Mutations in a minibinder designed against an archaeal GINS family protein

The surface covered by the binder was largely helical, drawn from both ends of the target sequence, and mixed hydrophobic side chains with charged ones. The target was a DNA replication complex GINS family protein from a Candidatus Bathyarchaeota archaeon, possibly a single domain of it. All structures and outcomes described here were predicted by a model, and none was measured experimentally.

Target sequence: MRMLFKRVFEMSDLELLNENIKFNLNQNLPQIEICGEKIGPFSQGATIELPRWVCDKLEEQGYGSKIEDIPSIVWISKLAWSESRSQAIMPLEPLFYAKLRRMIKTLKQRASQSSDPATHKDYEVVYMYSLDLITSRLQKIVKASLMAPGKLEAIPNTTDEEKFLFIILSKLVNSWSRAILEVE

Starting sequence of the 64-residue binder: STLTIRIRLDDDTIKITVEDDGDTHRITITYNGKEYTFEIFEKDDERVRLFARLALAKVLGLID

In silico complex, binder last:
């Protein structure tokens, strides 16, 4: 069960990697070919839009830097707090859980590569706030699956992963009720 | 338009292709050497993304 859910959620991770983001070059980039498409050449100082996975590689190779908001511990803590205080499901960014998984992965890698207790604490704190957020949202999604099974209108501001969960829960609830009442 | 997603599952590769022809979407999933095709009449990208996830779950045996 755990392994199979992970496979369905990997769709969002791949969608995030294929999302175009802005990249600022600190040196000239010669023409390159990506998936049969020719890109470039571009001059030092240009800002270009490329898939995140390409930008990740270019940054690793020293060609420049990604231009995007960097998630922080404050970011996840504010979301967890806001969610816990609301009866409504709060809005999240597109591809939120994929972004969160990337953040957690980065923090885990830093903690494994450093003896500094602060890096390990950062990972633990983000993980704890993430659980608080997920649990708060799960309570609202489960309630909606009982009260309005299958009706996506009942779960506004949910992610693709959460809509998937809601449909599965709704099917289970309906199947259980029908099985209890089935007389044939 | 066409979107192709490849997912690694241990030693297996899952390939998912979503093709859009305006009013319908065709989702093709290859798993364990078998090909599964799903067609939906849907314009809303949010609902197409949900259906693709449900189709994958069905191919993986998580749901009926």
């Amino acid at each position: 069960m755990r392994m199979l859910f992970k496979r369905v959620f990997e769709m969002s991770d791949l969608e995030l990697l294929n999302e175009n983001i802005k990249f600022n070059l600190n040196q000239n980039l010669p023409q390159i070919e990506i998936c049969g498409e020719k890109i470039g050449p571009f001059s030092q100082g240009a800002t270009i839009e490329l898939p995140r996975w390409v930008c990740d590689k270019l940054e690793e190779q020293g060609y420049g830097s990604k231009i995007e908001d960097i998630p922080s511990i404050v970011w996840i803590s504010k979301l967890a707090w806001s969610e816990s205080r609301s009866q409504a499901i709060m809005p999240l960014e597109p591809l939120f859980y994929a972004k969160l998984r990337r953040m957690i992965k980065t923090l885990k890698q830093r903690a494994s590569q450093s003896s500094d207790p602060a890096t390990h604490k950062d990972y633990e704190v983000v993980y704890m706030y993430s659980l608080d957020l997920i649990t708060s949202r799960l309570q609202k999604i489960v309630k909606a699956s009982l009260m309005a099974p299958g009706k996506l209108e009942a779960i506004p501001n949910t992610t693709d992963e959460e809509k998937f969960l809601f449909i599965i829960l709704s099917k289970l609830v309906n199947s259980w009720s029908r099985a209890i009442l089935e007389v044939e | 338009s066409t979107l192709t997603i490849r997912i690694r599952l241990d030693d297996d590769t899952i390939k998912i292709t979503v093709e859009d022809d305006g009013d319908t979407h065709r989702i093709t999933i290859t798993y364990n050497g078998k090909e599964y095709t799903f067609e939906i009449f849907e314009k809303d990208d949010e609902r197409v993304r949900l259906f693709a996830r449900l189709a994958l779950a069905k191919v993986l045996g998580l749901i009926d």

Each variant was made from, and compared with, the best design up to that point, called the incumbent. The first incumbent was the starting design, which the model could not place on the target with confidence.

The first variant carried R47→T in the binder's helix, where the arginine had no reliable contacts to assign. With R47→T introduced, predicted affinity for the target fell, and the starting design was kept. The variant's placement was also uncertain, so no contacts could explain the decline.

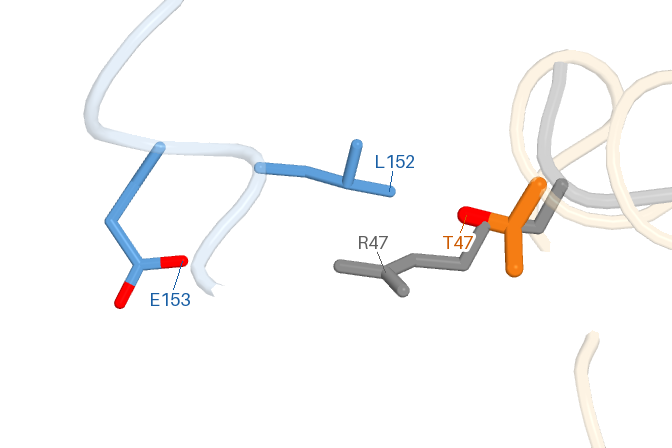
R47→T near target L152 and E153, with the old side chain in gray, the new one in orange and target residues in blue. Here and below, any dashes link polar atoms that lie close in one sampled model; the discussion ignores those that don't recur across predictions.

L62→F changed a loop residue near the binder's C terminus, likewise without known contacts. Owing to this mutation, the modelled complex strengthened, and the variant became the incumbent. The binder now adopted a defined pose, with F62 resting against target M1 and L4. The broad aromatic ring probably covered this hydrophobic patch better than leucine could.

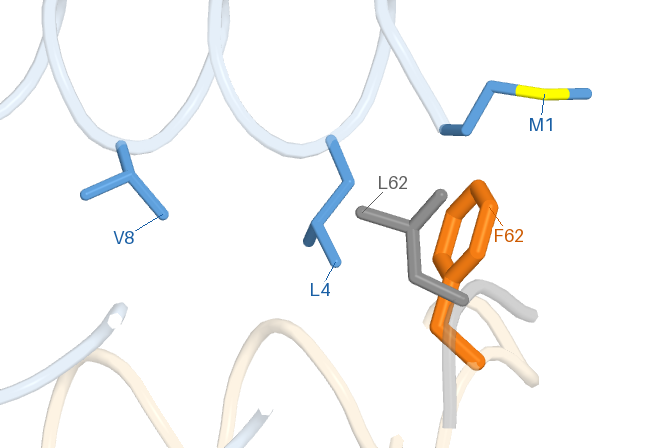
L62→F with target M1, L4 and V8.

E46→K reversed the charge of a helix residue that lay against target K163 and formed a salt bridge with it. Following the mutation, the binder was predicted to bind more weakly, and E46 was retained. No dependable pose remained. Placing one lysine beside another may have turned an attraction into a repulsion.

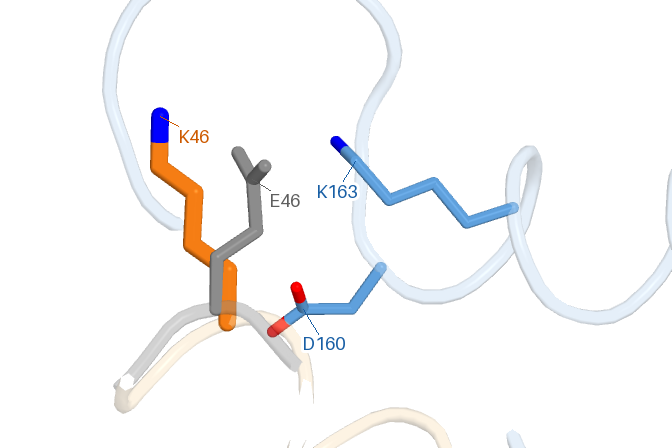
E46→K with target D160 and K163.

A57→V enlarged a helix residue that sat against target L4 and F164. This variant showed much poorer predicted binding and was discarded. The model could no longer settle on a pose. Valine's two extra methyl groups probably did not fit where the binder's helix approached the target so closely.

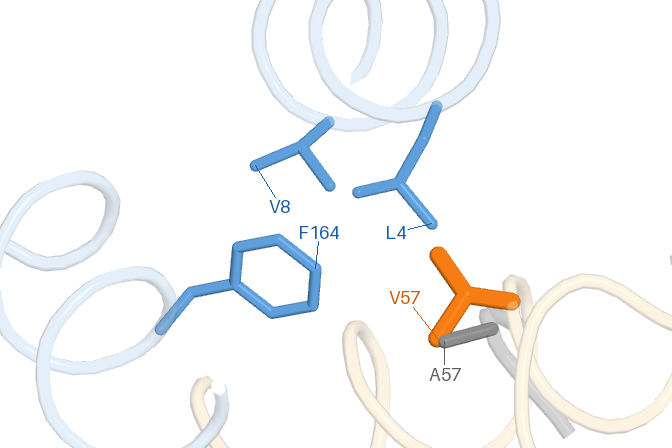
A57→V with target L4, V8 and F164.

F62→M replaced the ring that covered target M1 and L4 with a flexible chain. The computed effect was unfavorable for binding, and F62 stayed. M62 touched target M3 and L4. Elsewhere, binder R47 packed against target L152 and formed a salt bridge with E153, and binder L60 reached target R7, but binder A57 lost contact with target L4. The added contacts apparently did not make up for poorer packing around L4.

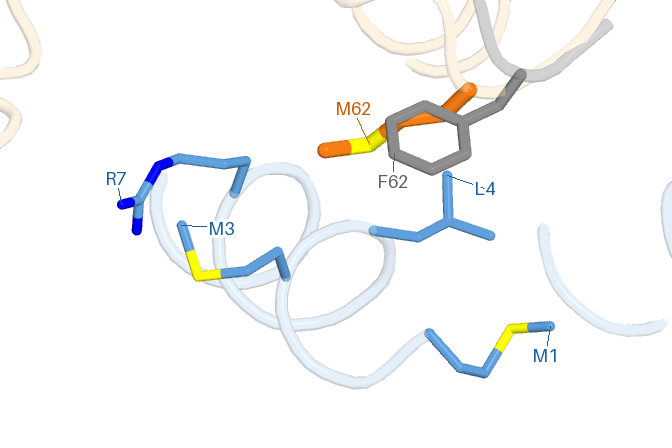
F62→M with target M1, M3, L4 and R7.

E46→L/F62→Y altered both the salt-bridge partner of target K163 and the ring on target M1 and L4. With the pair introduced, predicted affinity fell, and neither mutation was kept. The pose became uncertain. The lost charge pair or a hydroxyl group on a hydrophobic patch could have been responsible, but the two effects could not be separated.

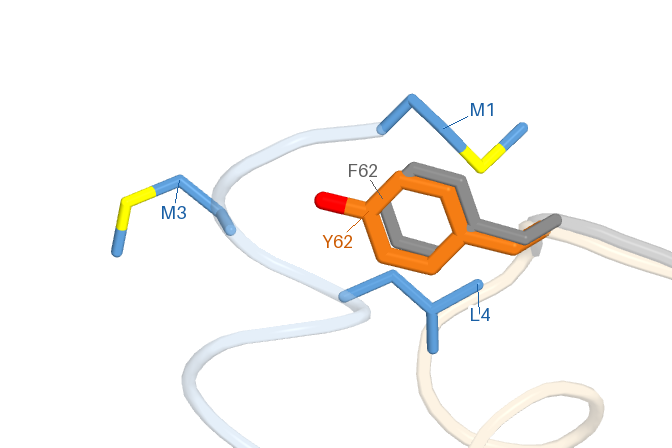
F62→Y with target M1, M3 and L4.

R53→F replaced a helix arginine that packed against target V8, M11, D160 and F164, donated a hydrogen bond to S12 and formed a salt bridge with E15. Owing to the mutation, the modelled complex weakened greatly, and the incumbent stood. The variant had no reliable placement. Phenylalanine offered hydrophobic surface, but it could make neither polar interaction, and its rigid ring may have fitted poorly in a space suited to a long, flexible chain.

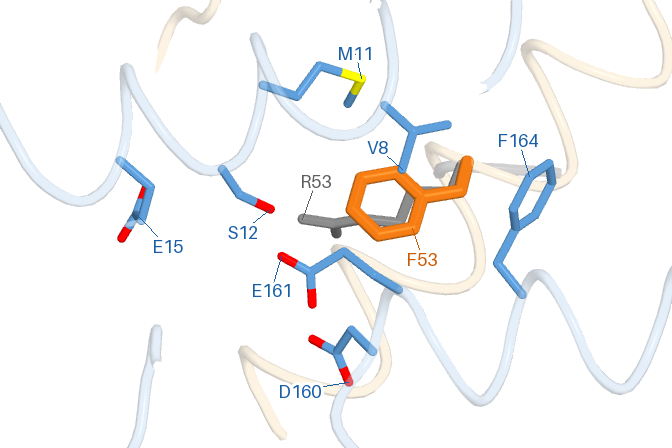
R53→F with target V8, M11, S12, E15, D160 and F164.

R47→V revisited a residue that only grazed target L152 in the incumbent. Following this mutation, the binder was predicted to bind more weakly, and it was not adopted. The pose was lost, which so slight a contact did not readily explain. Valine, like threonine, branches close to the backbone and may have suited the helix less well than arginine.

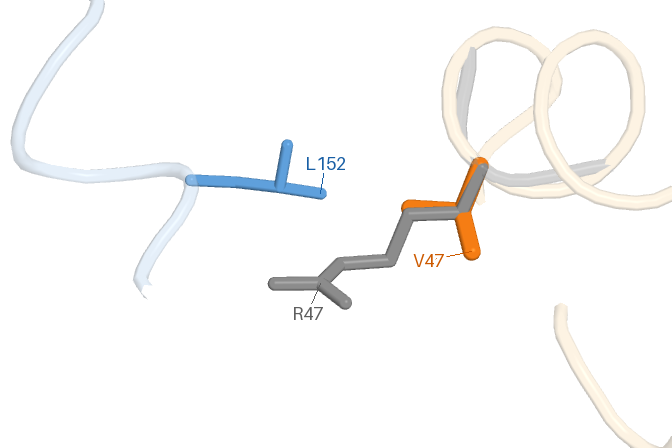
R47→V with target L152.

R53→A cut back to a methyl group the arginine that spanned target V8, M11, S12, E15, D160 and F164. The variant showed far poorer predicted binding, so R53 remained. No convincing pose was found. Alanine was unlikely to clash, which suggested that the arginine's own interactions were needed and that ring bulk alone had not accounted for the R53→F result.

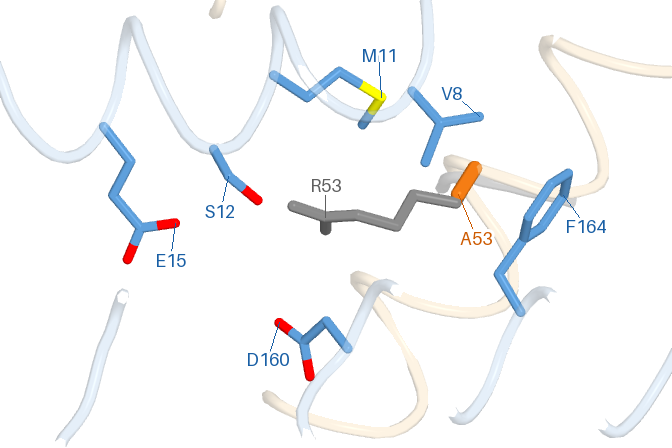
R53→A with target V8, M11, S12, E15, D160 and F164.

I7→H changed a residue in the binder's first strand that lay against target E10. The computed effect was about neutral for binding, and the incumbent was left in place. H7 kept the E10 contact. Salt bridges appeared between binder D12 and target R7 and between binder R47 and target E153, and binder L60 touched target R7. The position seemed to tolerate a polar ring, although the extra contacts brought no clear benefit.

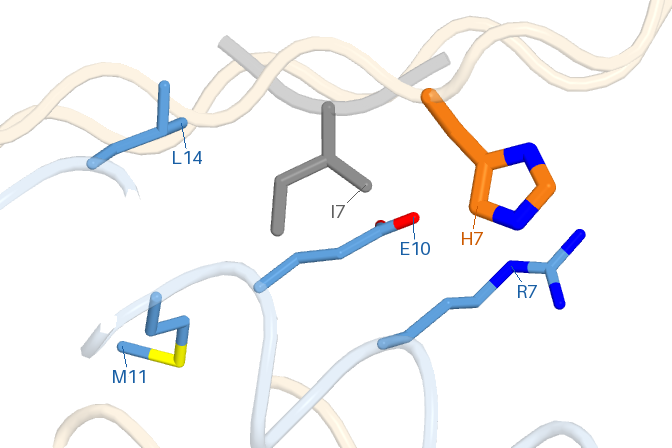
I7→H with target R7, E10, M11 and L14.

R47→N put a short, neutral amide in place of the arginine that brushed target L152. With R47→N introduced, predicted affinity fell, and R47 was again retained. The binder could not be placed reliably. Because asparagine does not branch next to the backbone, such branching could not explain all three substitutions. All three were shorter, uncharged and less helix-favoring than arginine, so helix stability or attraction to target E153 may have mattered.

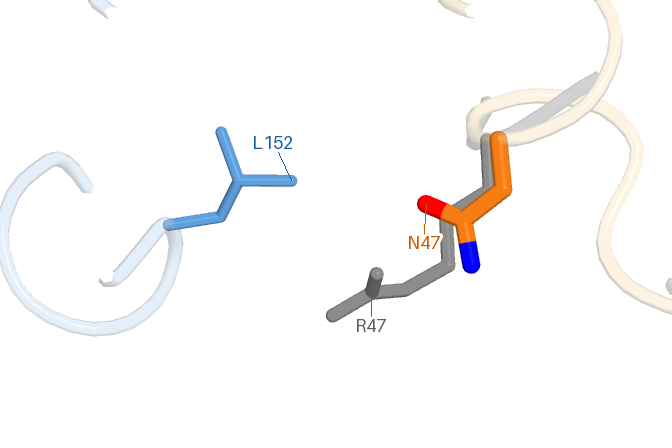
R47→N with target L152.

A57→H introduced a ring where the alanine met target L4 and F164. Owing to this mutation, the modelled complex weakened sharply, and the variant was set aside. It yielded no trustworthy pose. Together with the valine result, this suggested that the site had little room for a larger side chain, whether polar or hydrophobic.

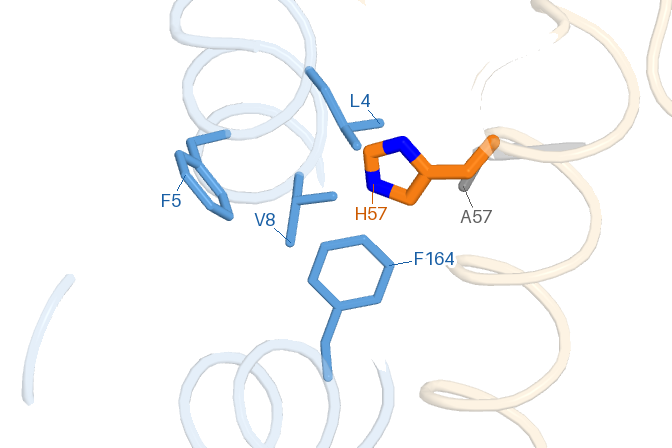
A57→H, laid onto the earlier design's pose, with target L4, F5, V8 and F164.

I5→Y/E46→S combined a change in the first strand, where the isoleucine packed against target M11 and L14, with removal of the glutamate paired with target K163. Following these mutations, the binder was predicted to bind more strongly, and both passed into the new incumbent. Y5 kept the M11 and L14 contacts, extended to target E15 and hydrogen-bonded to it, while S46 only skimmed target D160. The tyrosine's added reach was a plausible source of the gain, but neither mutation was tested alone. The K163 salt bridge was evidently dispensable in this setting.

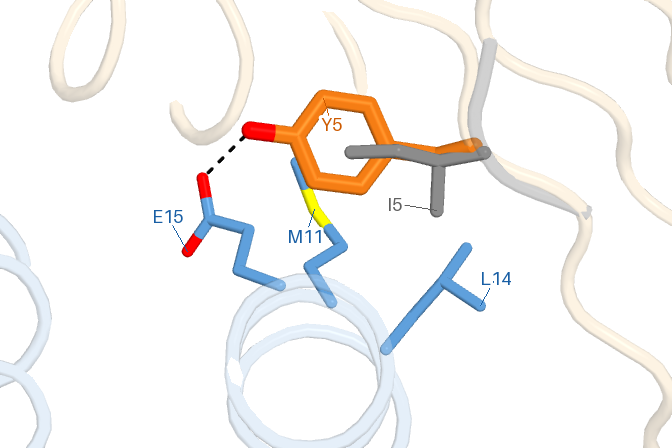
I5→Y with target M11, L14 and E15.

Y5→I/R49→H reverted the tyrosine that contacted target M11, L14 and E15, and replaced a helix arginine that packed against target D160 and formed a salt bridge with it. The variant showed much poorer predicted binding, and Y5 and R49 were both kept. Its pose was unresolved. Isoleucine could not hydrogen-bond to E15, and the shorter, mostly neutral histidine was unlikely to maintain the salt bridge. Since I5 had supported a pose earlier, R49→H was a reasonable suspect, though its share was not isolated.

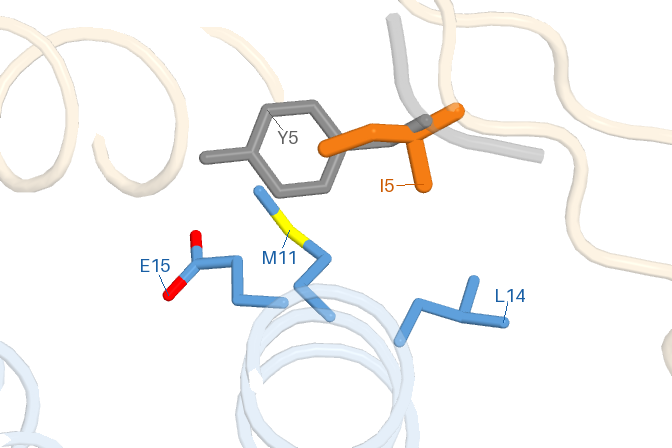
Y5→I with target M11, L14 and E15.

R53→Q/L56→V shortened two helix residues, the arginine linked to target S12, E15 and their neighbors and a leucine lying against target R7. The computed effect was strongly unfavorable for binding, and the incumbent was unchanged. No pose could be assigned with confidence. Glutamine lacked the charge and reach of arginine, in keeping with the earlier losses at position 53, and the contribution of L56→V remained unknown.

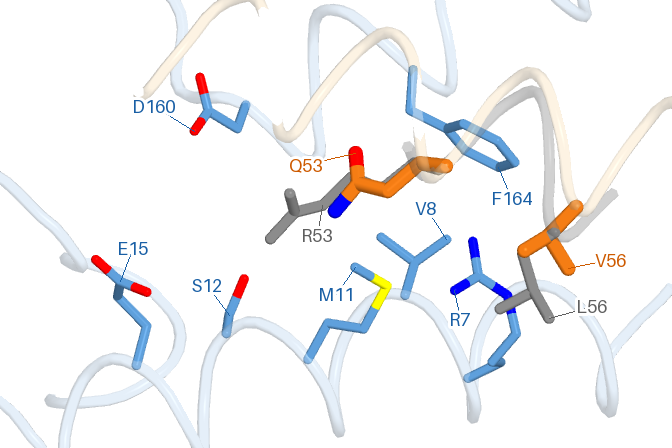
R53→Q/L56→V with target R7, V8, M11, S12, E15, D160 and F164.

I7→M/R53→A changed the strand isoleucine, which now touched target R7, E10 and M11, and truncated the same extensively connected arginine. With these mutations introduced, predicted affinity fell steeply, and neither was carried forward. The binder again lacked a defined placement. R53→A alone had caused a large loss in an earlier incumbent and probably sufficed here, so little could be learned about M7.

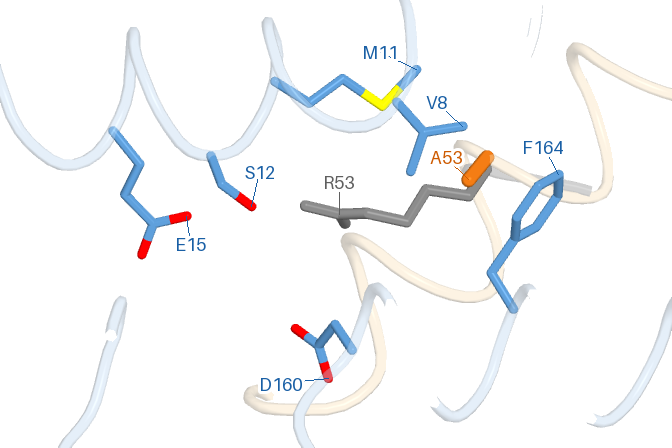
R53→A with target V8, M11, S12, E15, D160 and F164.

L3→M changed a residue early in the first strand that made only marginal contact with target E15. Owing to this mutation, the modelled complex strengthened, and the variant became the incumbent. Binder M3 packed against E15, and binder F62 gained a contact with the target's own M3. The longer, unbranched methionine probably reached a surface that leucine could scarcely touch.

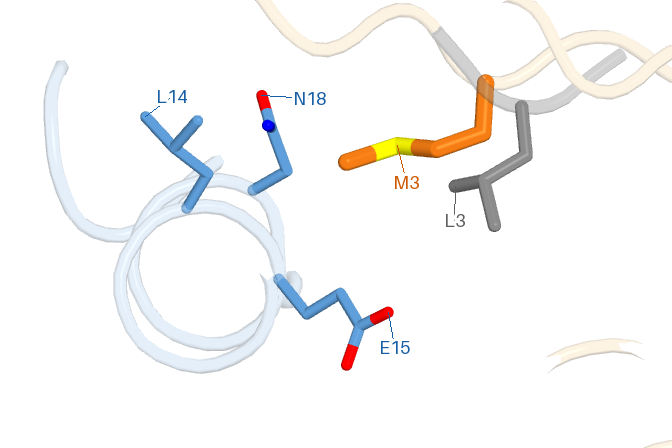
L3→M with target L14, E15 and N18.

L9→D placed an acidic residue in the first strand, where the leucine had rested against target M3. Following the mutation, the binder was predicted to bind more strongly, and this variant took over as incumbent. D9 formed a salt bridge with target R7, while neither it nor binder F62 packed against target M3 any longer. The charge pair apparently outweighed those hydrophobic contacts.

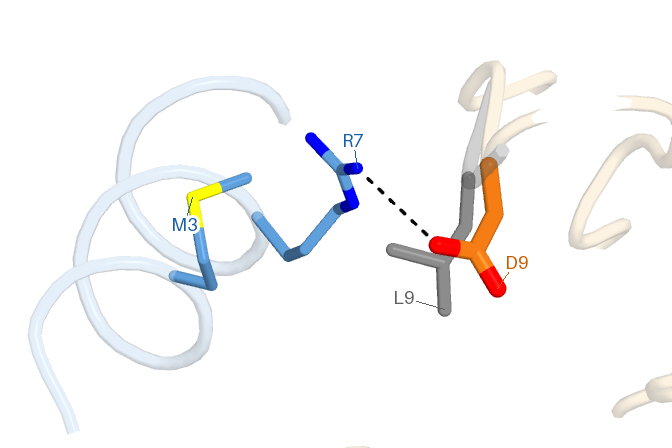
L9→D with target M3 and R7.

The best design overall therefore carried L3→M/I5→Y/L9→D/E46→S/L62→F. Its predicted binding was far better than that of the starting design, and its interface was modelled with confidence.

Final binder sequence: STMTYRIRDDDDTIKITVEDDGDTHRITITYNGKEYTFEIFEKDDSRVRLFARLALAKVLGFID

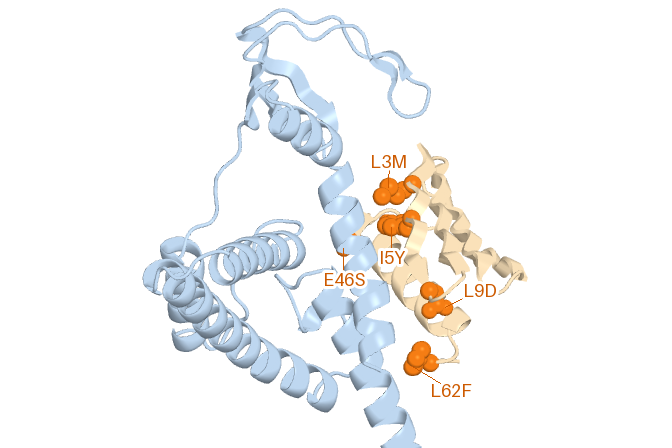
The whole final complex, with the target in pale blue, the binder in pale orange and the side chains that differ from the start as orange spheres.

Taken together, the predictions favored a binder helix anchored by arginine at position 53, whose chain lay among target V8, M11, D160 and F164 and whose charged tip engaged S12 and E15. Position 57 called for a side chain as small as alanine against target L4 and F164, and position 62 for phenylalanine over target M1 and L4. Binder L50 and L54 covered target F164 and I167, and binder L56 covered target R7 and V8, although none of these leucines was varied alone. Arginine was preferred at position 47, beside target L152, and probably at position 49, opposite target D160.

Along the binder's first strand, the predictions favored methionine at position 3 against target E15 and N18, and aspartate at position 9 opposite target R7. Tyrosine at position 5, bridging target M11, L14 and E15, was favored in combination with serine at position 46, while position 7 accepted either isoleucine or histidine. The predictions argued most strongly against replacing binder R53 or enlarging A57, and also against short neutral residues at position 47, leucine or methionine at position 62, and a lysine at position 46 facing target K163.